# Side-chain variants of a nanobody against an Amycolatopsis kinase

The target was a serine/threonine protein kinase from Amycolatopsis, although the sequence used may represent only one domain. Its binding site combined a largely acidic loop, a hydrophobic helical patch and a β-strand.

Target sequence: MENRTVYRAEDGEHVGYVVPAPDTRWQALTVFGYPLGGPAAFDDSVALLEAEGLAVLAERWSVKHGEDWVTCRLVETSPEAVVVQINDFGAEDFGKNLRLERPGPDVLKRV

Starting nanobody (VHH): EVQLVESGGGLVQPGGSLRLSCAASGFRFSLIGFSWVRQAPGKGLEWIGRIDLYGDTKYNPSLKSLVTISRDNSKNTLYLQMNSLRAEDTATYYCAKERPFTPDGENFENFRYWGQGTTVTVSS

The two are predicted to dock like this:
Amino acid sequence: MENRTVYRAEDGEHVGYVVPAPDTRWQALTVFGYPLGGPAAFDDSVALLEAEGLAVLAERWSVKHGEDWVTCRLVETSPEAVVVQINDFGAEDFGKNLRLERPGPDVLKRV
Amino acid sequence: EVQLVESGGGLVQPGGSLRLSCAASGFRFSLIGFSWVRQAPGKGLEWIGRIDLYGDTKYNPSLKSLVTISRDNSKNTLYLQMNSLRAEDTATYYCAKERPFTPDGENFENFRYWGQGTTVTVSS
């Protein structure tokens, strides 16, 4: 699908993409393709990524691991994958890294 | 504009210690990892180590026992503590801003933003 790469003006960092959505709107996606916010006007979706595209990656996340959701943090990102580290104190795999290929909300979610 | 300014270099005797600072501005310091890199006279760049946004560090194995990297997000400042300095540690020391969520093993020579360096001379 056609997407548009978004860079932050202040430091030139890649902060994500905007892709076409219904009703002439655009969906913001993080650098690993995860939805950020809802569909909006092109300029609004770009502005969201410039303001929050990096900060959201540093928040608390949870990942589906077996039948459970466990707390994690993001440690690496690329266009095709994200690596998370389980940091849930009670989790069996505490401290382990998991590589997720373009995970959706059914696998990875913000806390 | 992104700025990185190293300080704290100077002349130190062998066996001495020195703490270098890197003051940063023009970006969200707390979301970004950093590397320290040095260049001895007439030699190539040598990676010292890195610190990520979470404060976790990794070091060049050959320097691991001699250096400690830390950060103070409230002061937008990165530090390099060096101990038991020897003549071969004479070099210009640079801090470099990493790309967000940089994979381990990323070639540090590709980082876009570097400080101007601070010179450390270890001499008896």

All structures and changes in binding were computed predictions, and none was measured experimentally. Residues are numbered sequentially along each chain, not by an antibody scheme.

In the starting model, binder V2, K97 and Y113 met the target's loop at D11 and E13, and binder L31 and P100 lay against target L54. Binder Y54 and D56 faced the strand at target R73 and L74, while binder F101 reached both helix and strand. Each trial was made on the parent sequence, the best design up to that point, and compared with it.

## The CDRs and the rim of the site

Trial 1 made the edit R99→Y in CDR3, where the arginine only grazed target E13. The modelled interaction became much weaker, and the nanobody could not be placed reliably. So light a contact does not explain the loss, although a positive charge may be useful near the acidic loop.

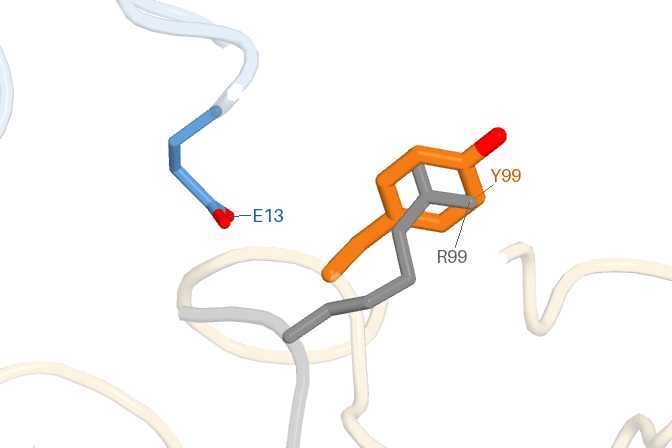
R99→Y beside target E13, with the old side chain in gray, the new one in orange and target residues in blue. Throughout, dashed lines are the polar contacts of just the one model drawn; the text follows the consensus of the predictions, so the two can differ.

Trial 2 combined F27→I + Y54→R + F101→Y. Binder F27 had brushed target E10 and D11, and binder Y54 had rested on target R73 while hydrogen-bonding to the L74 backbone. Binder F101 had contacted target L57, A58 and L74 through T77. The combination was predicted to be highly damaging, leaving no dependable binding geometry. An arginine facing target R73 or a hydroxyl in a hydrophobic space could each have contributed.

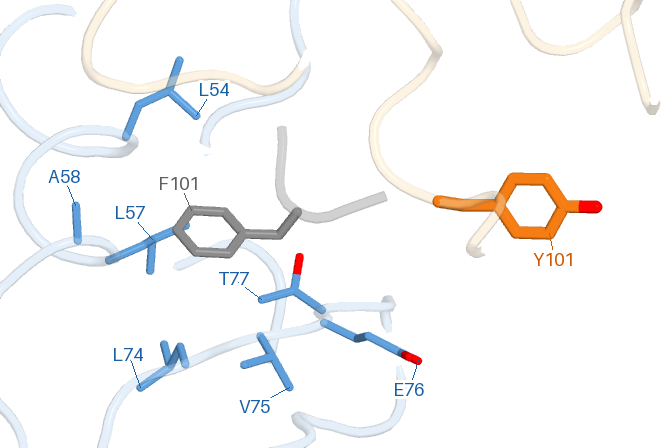
F101→Y, with the variant superimposed on the parent's pose, among target L54, L57, A58 and L74 through T77.

In trial 3, F27→W + T102→H enlarged two residues in marginal contact, the first with target E10 and D11 and the second with target E76. The pair was predicted to impair binding. The resulting placement was uncertain, and neither edit could be singled out.

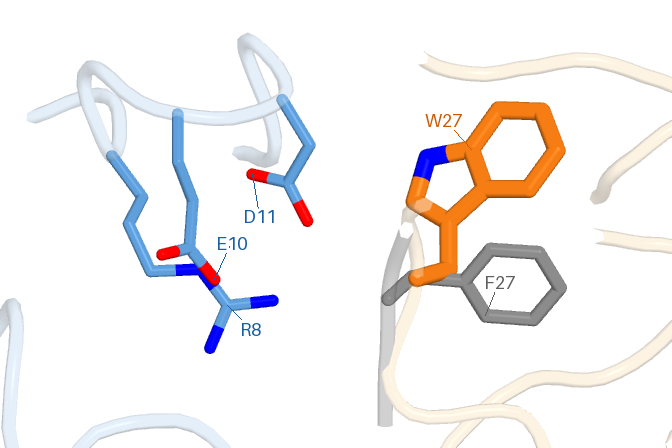
F27→W beside target R8, E10 and D11.

Trial 4 introduced F27→E + L53→Y + Y113→L. Binder F27 had skirted the acidic loop, L53 had grazed target A58, and Y113 had hydrogen-bonded to the backbone of target D11. Predicted binding fell sharply, and no trustworthy complex emerged. Repulsion between the glutamate and the loop was one plausible cause, and removal of the Y113 hydroxyl another.

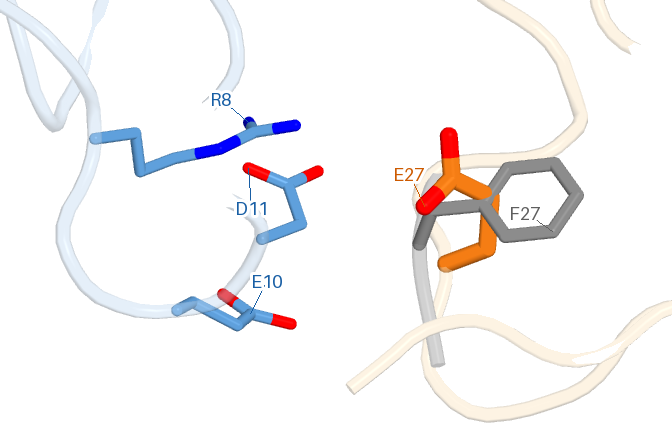
F27→E beside target R8, E10 and D11.

The single edit of trial 5, G26→Q, added a side chain where glycine had just reached target E10. The modelled interaction became weaker and its geometry uncertain. The contacts offered no explanation, but CDR1 may need the backbone freedom of glycine here.

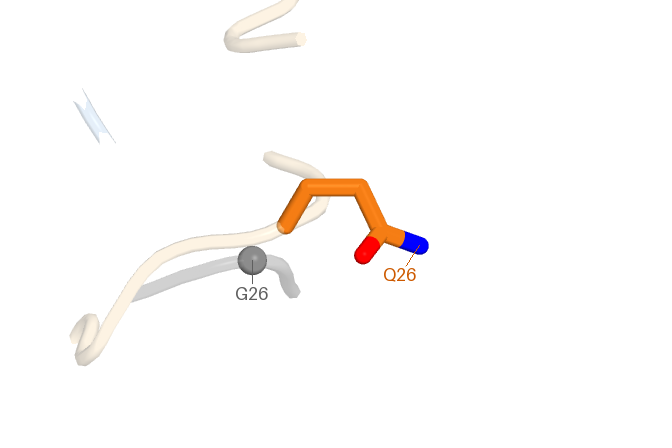
G26→Q, with no target residue near enough to be drawn.

## The surface around target E13 and L54

Trial 6 made the edit I32→F in CDR1, where isoleucine had no persistent contact with the target. It was predicted to improve binding and entered the parent sequence. The new ring lay against target E13 and L54, suggesting that the larger side chain spanned a gap between binder and target where loop and helix meet.

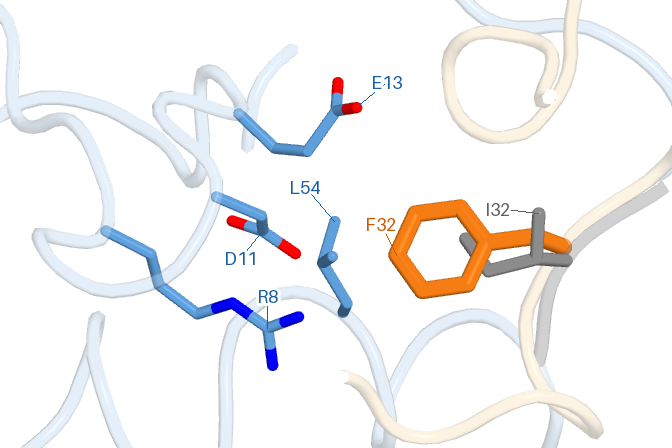
I32→F among target R8, D11, E13 and L54.

In trial 7, R112→Y replaced a CDR3 arginine that formed a salt bridge with target E13 and a hydrogen bond to the backbone of target G12. The edit was predicted to be severely damaging, and the nanobody had no well-defined position. Tyrosine cannot supply the charge pairing, which probably accounted for much of the loss.

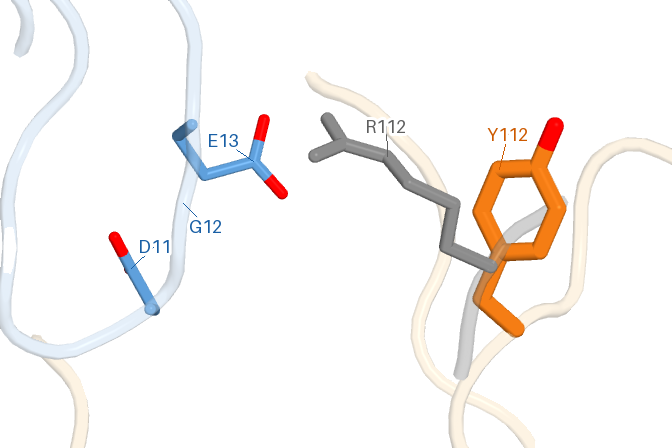
R112→Y beside target D11, G12 and E13.

Trial 8 paired L31→W + E98→F. The leucine had sat against target L54 and A55, whereas the glutamate only brushed target E13. The modelled interaction became far weaker, with no reliable arrangement of the chains. Tryptophan may have crowded the helix, or phenylalanine may have disturbed the base of CDR3.

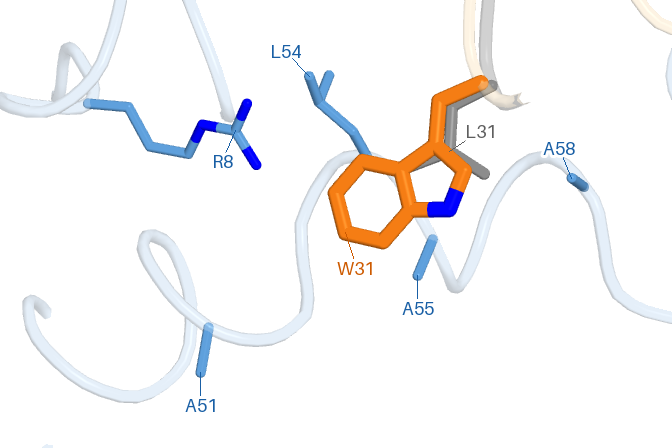
L31→W among target R8, A51, L54, A55 and A58.

## CDR2, CDR3 and the target's strand

Trial 9 tested Y54→L alone, at the CDR2 tyrosine that contacted target R73 and the L74 backbone. It was predicted to impair binding greatly, and no credible complex was obtained. Leucine has neither a flat ring to lay along the arginine nor a hydroxyl for the backbone, and either absence could have mattered.

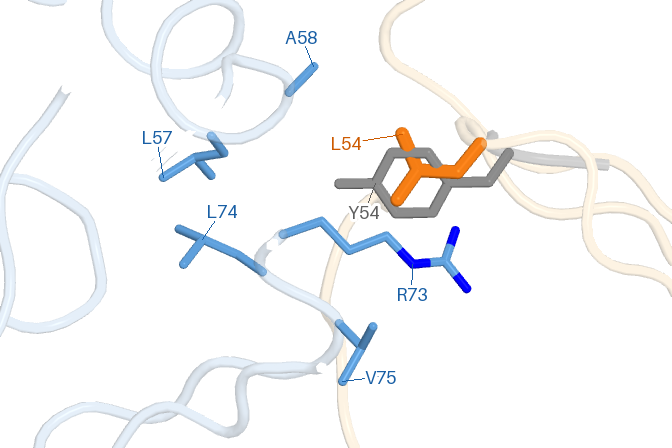
Y54→L among target L57, A58, R73, L74 and V75.

Trial 10 altered CDR3 with P103→A + E106→R. The proline had rested on target E76, and the glutamate had made no lasting contact. The pair was predicted to be advantageous, and both edits were carried forward. Alanine kept the contact with target E76, while arginine gained none, so the contacts did not explain the improvement. A less constrained loop or a more positive charge facing an acidic target may have helped.

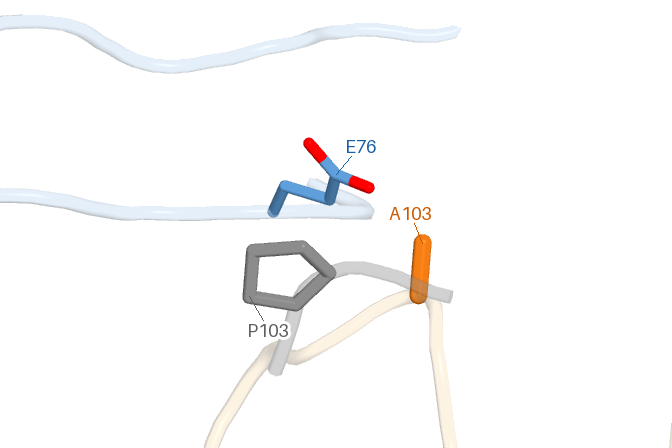
P103→A beside target E76.

Trial 11 combined K58→D + F108→Y + F111→L, one edit in CDR2 and two in CDR3, all at positions without sustained target contact. The modelled interaction became stronger, and this variant became the parent sequence. The new residues also stayed clear of the target, so the benefit was presumably indirect and could not be assigned to any one edit.

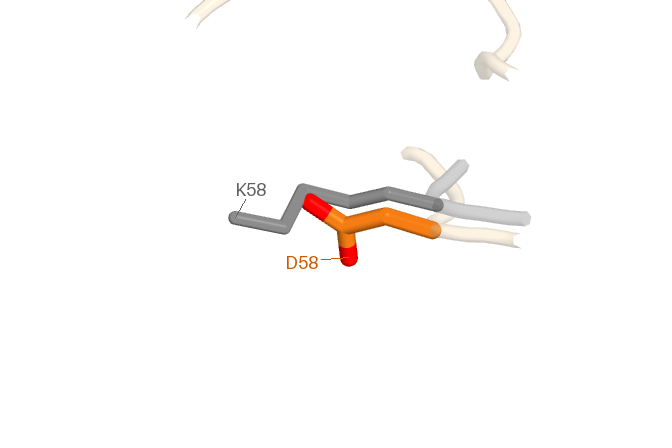
K58→D, with no target residue within drawing distance.

Trial 12 introduced R28→K + P100→A + T102→Q. Binder R28 had lightly contacted target R8, E10 and A55, P100 had lain against target E13 and L54, and T102 had grazed target V75 and E76. The set was predicted to be tolerated without clear gain, and was not retained. Lysine made no stable contact, while alanine still met target L54 and hydrogen-bonded through its backbone to E13. Glutamine bonded to the backbone of target T77. Small gains and losses may have cancelled.

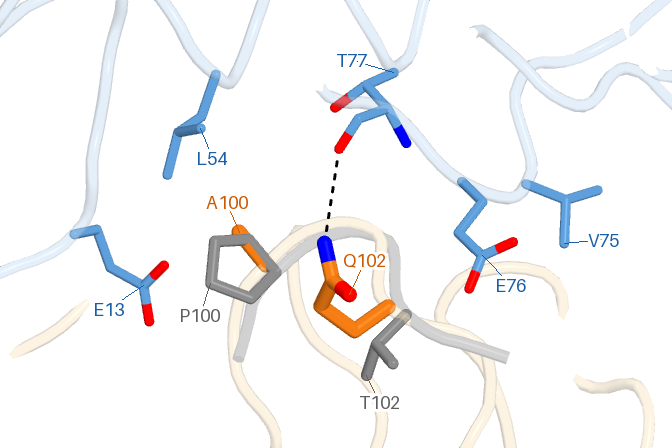
P100→A + T102→Q among target E13, L54, V75, E76 and T77.

In trial 13, F32→N + R99→Y + F101→Y changed the ring on target E13 and L54, the arginine near target E13, and the ring between helix and strand. Predicted binding became much weaker, and the geometry could not be trusted. R99→Y had been very damaging alone in an earlier parent, so the cost of the other edits remained unknown.

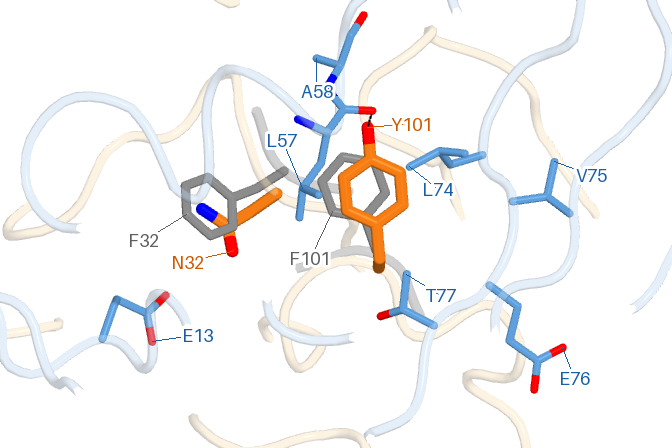
F101→Y + F32→N among target E13, L57, A58 and L74 through T77.

Trial 14 made the edit T102→V, where threonine skimmed target V75 and E76. Predicted binding was essentially unchanged, and the parent sequence kept threonine. Valine retained only a faint contact with target V75. Because the two side chains are similar in shape, the result suggested that the hydroxyl contributed little.

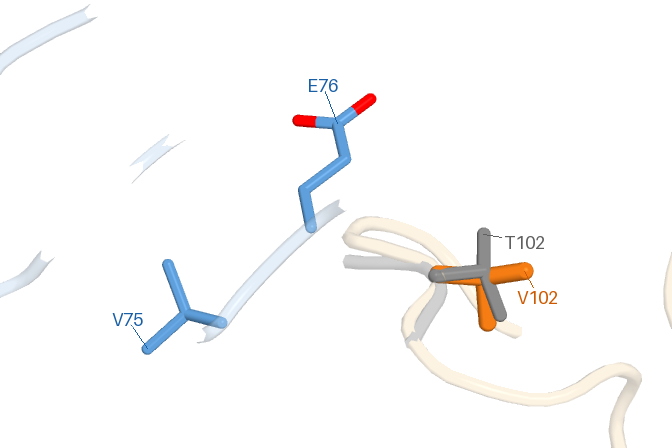
T102→V beside target V75 and E76.

## Aromatic contacts across loop, helix and strand

Trial 15 paired R99→N + Y113→G, replacing the arginine near target E13 and the tyrosine bonded to the backbone of target D11. The pair was predicted to impair binding severely and gave no dependable placement. Every variant at either position had fared badly, consistent with roles for both the charge and the hydrogen bond, although Y113 was never edited alone.

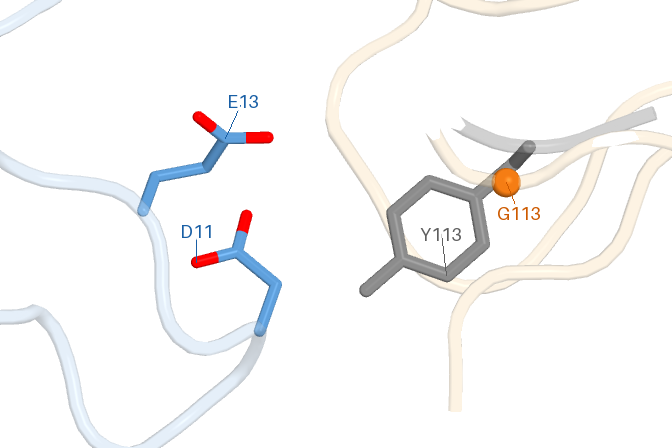
Y113→G beside target D11 and E13.

Trial 16 combined Y54→E + K97→Y. In this parent, the tyrosine lay along target R73 and L74 and bonded to the L74 backbone, while the lysine formed salt bridges with target D11 and E13. The modelled interaction weakened greatly, and the complex was poorly defined. Attachment to both strand and loop may have suffered.

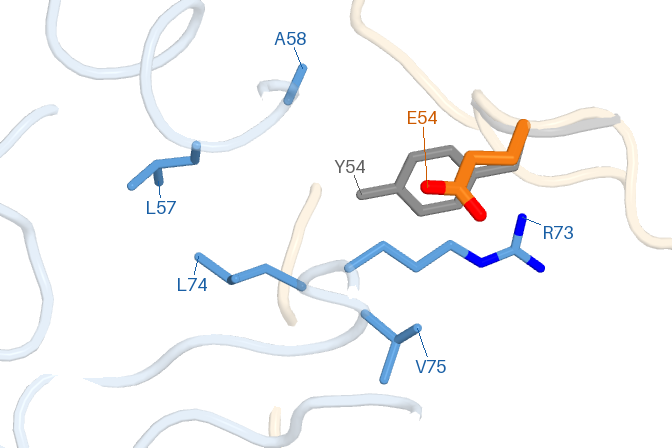
Y54→E, with the variant superimposed on the parent's pose, among target L57, A58, R73, L74 and V75.

Trial 17 isolated Y54→E, again replacing the ring on target R73 and L74. This too was predicted to be highly damaging, with no reliable placement, so trial 16 could not establish the importance of binder K97. Glutamate might in principle pair with target R73, but this result and that for leucine suggested that the strand favored tyrosine's ring and hydroxyl.

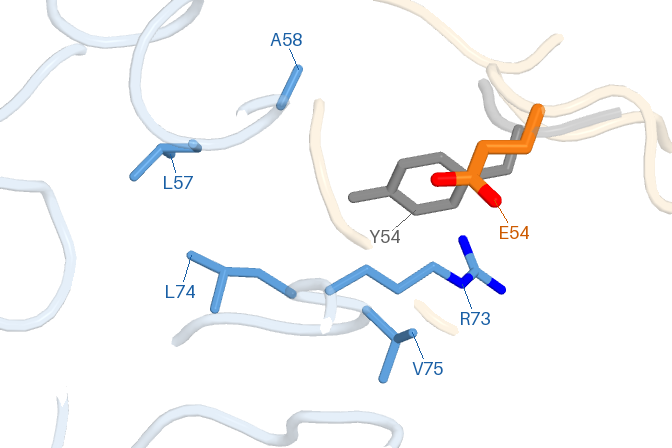
Y54→E among target L57, A58, R73, L74 and V75.

Trial 18 altered CDR1 with F27→W + F32→S. Binder F27 had loosely contacted target R8, E10 and D11, and F32 had covered target E13 and L54. The modelled interaction became weaker. Tryptophan settled against target R8 and E10 and hydrogen-bonded to E10, but serine made no consistent contact. Loss of the ring at position 32 probably outweighed anything gained at 27, in agreement with trial 6.

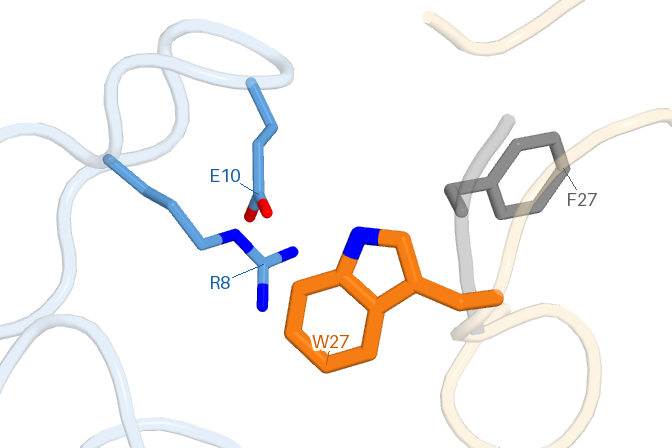
F27→W beside target R8 and E10, with the parent superimposed on the variant's pose.

Trial 19 introduced F101→L + A103→V. The phenylalanine had contacted target L57, A58 and L74 through T77, with a backbone-to-backbone hydrogen bond to T77, and the alanine had rested on target E76. The pair was predicted to impair binding greatly. Valine still met target E76, and leucine kept most of the contacts but lost target A58 and the hydrogen bond. Poorer filling of the space between helix and strand was the likelier cause, though the branched valine could also have shifted the loop.

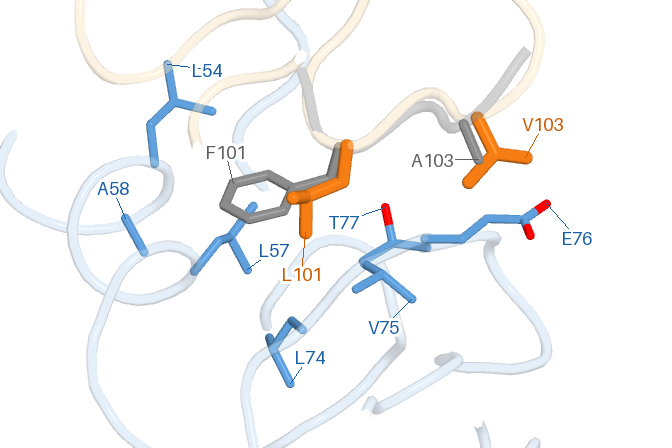
F101→L + A103→V among target L54, L57, A58 and L74 through T77.

## The interface as a whole

The best design of the series was that of trial 11, carrying I32→F + K58→D + P103→A + E106→R + F108→Y + F111→L. Its predicted binding was far better than that of the starting nanobody, and its interface was modelled with confidence.

Final sequence: EVQLVESGGGLVQPGGSLRLSCAASGFRFSLFGFSWVRQAPGKGLEWIGRIDLYGDTDYNPSLKSLVTISRDNSKNTLYLQMNSLRAEDTATYYCAKERPFTADGRNYENLRYWGQGTTVTVSS

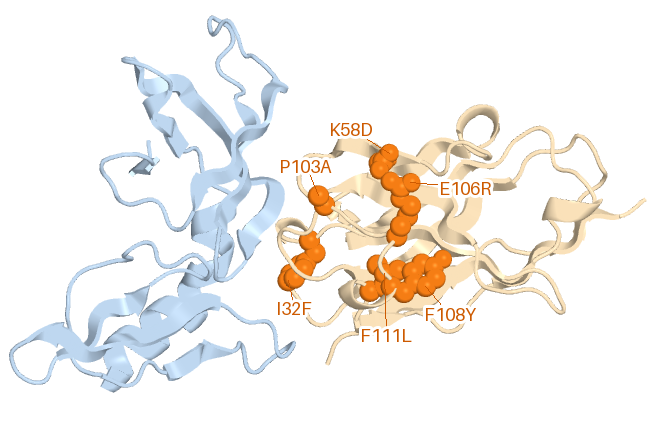
The final complex, with the target in pale blue, the binder in pale orange and side chains that differ from the start as orange spheres.

The predictions favored a binder with three central aromatic residues: F32 on target E13 and L54, Y54 along target R73 and L74, and F101 between helix and strand. Around these, binder L31 and P100 supplied compact hydrophobic contacts with the helix, A103 met target E76, and D56 paired with target R73. At the acidic loop, the favored designs kept the positive charges of binder K97, R99 and R112, with single-edit evidence for both arginines, and the hydrogen bond from Y113 to target D11.

Binder position 102 accepted valine, and also glutamine alongside K28 and A100. The predictions argued against replacing Y54, R99 or R112 and against glutamine in place of G26. Less directly, combined edits counted against small polar residues at 32, added bulk at 31, an acid at 27, and replacement of F101 or Y113.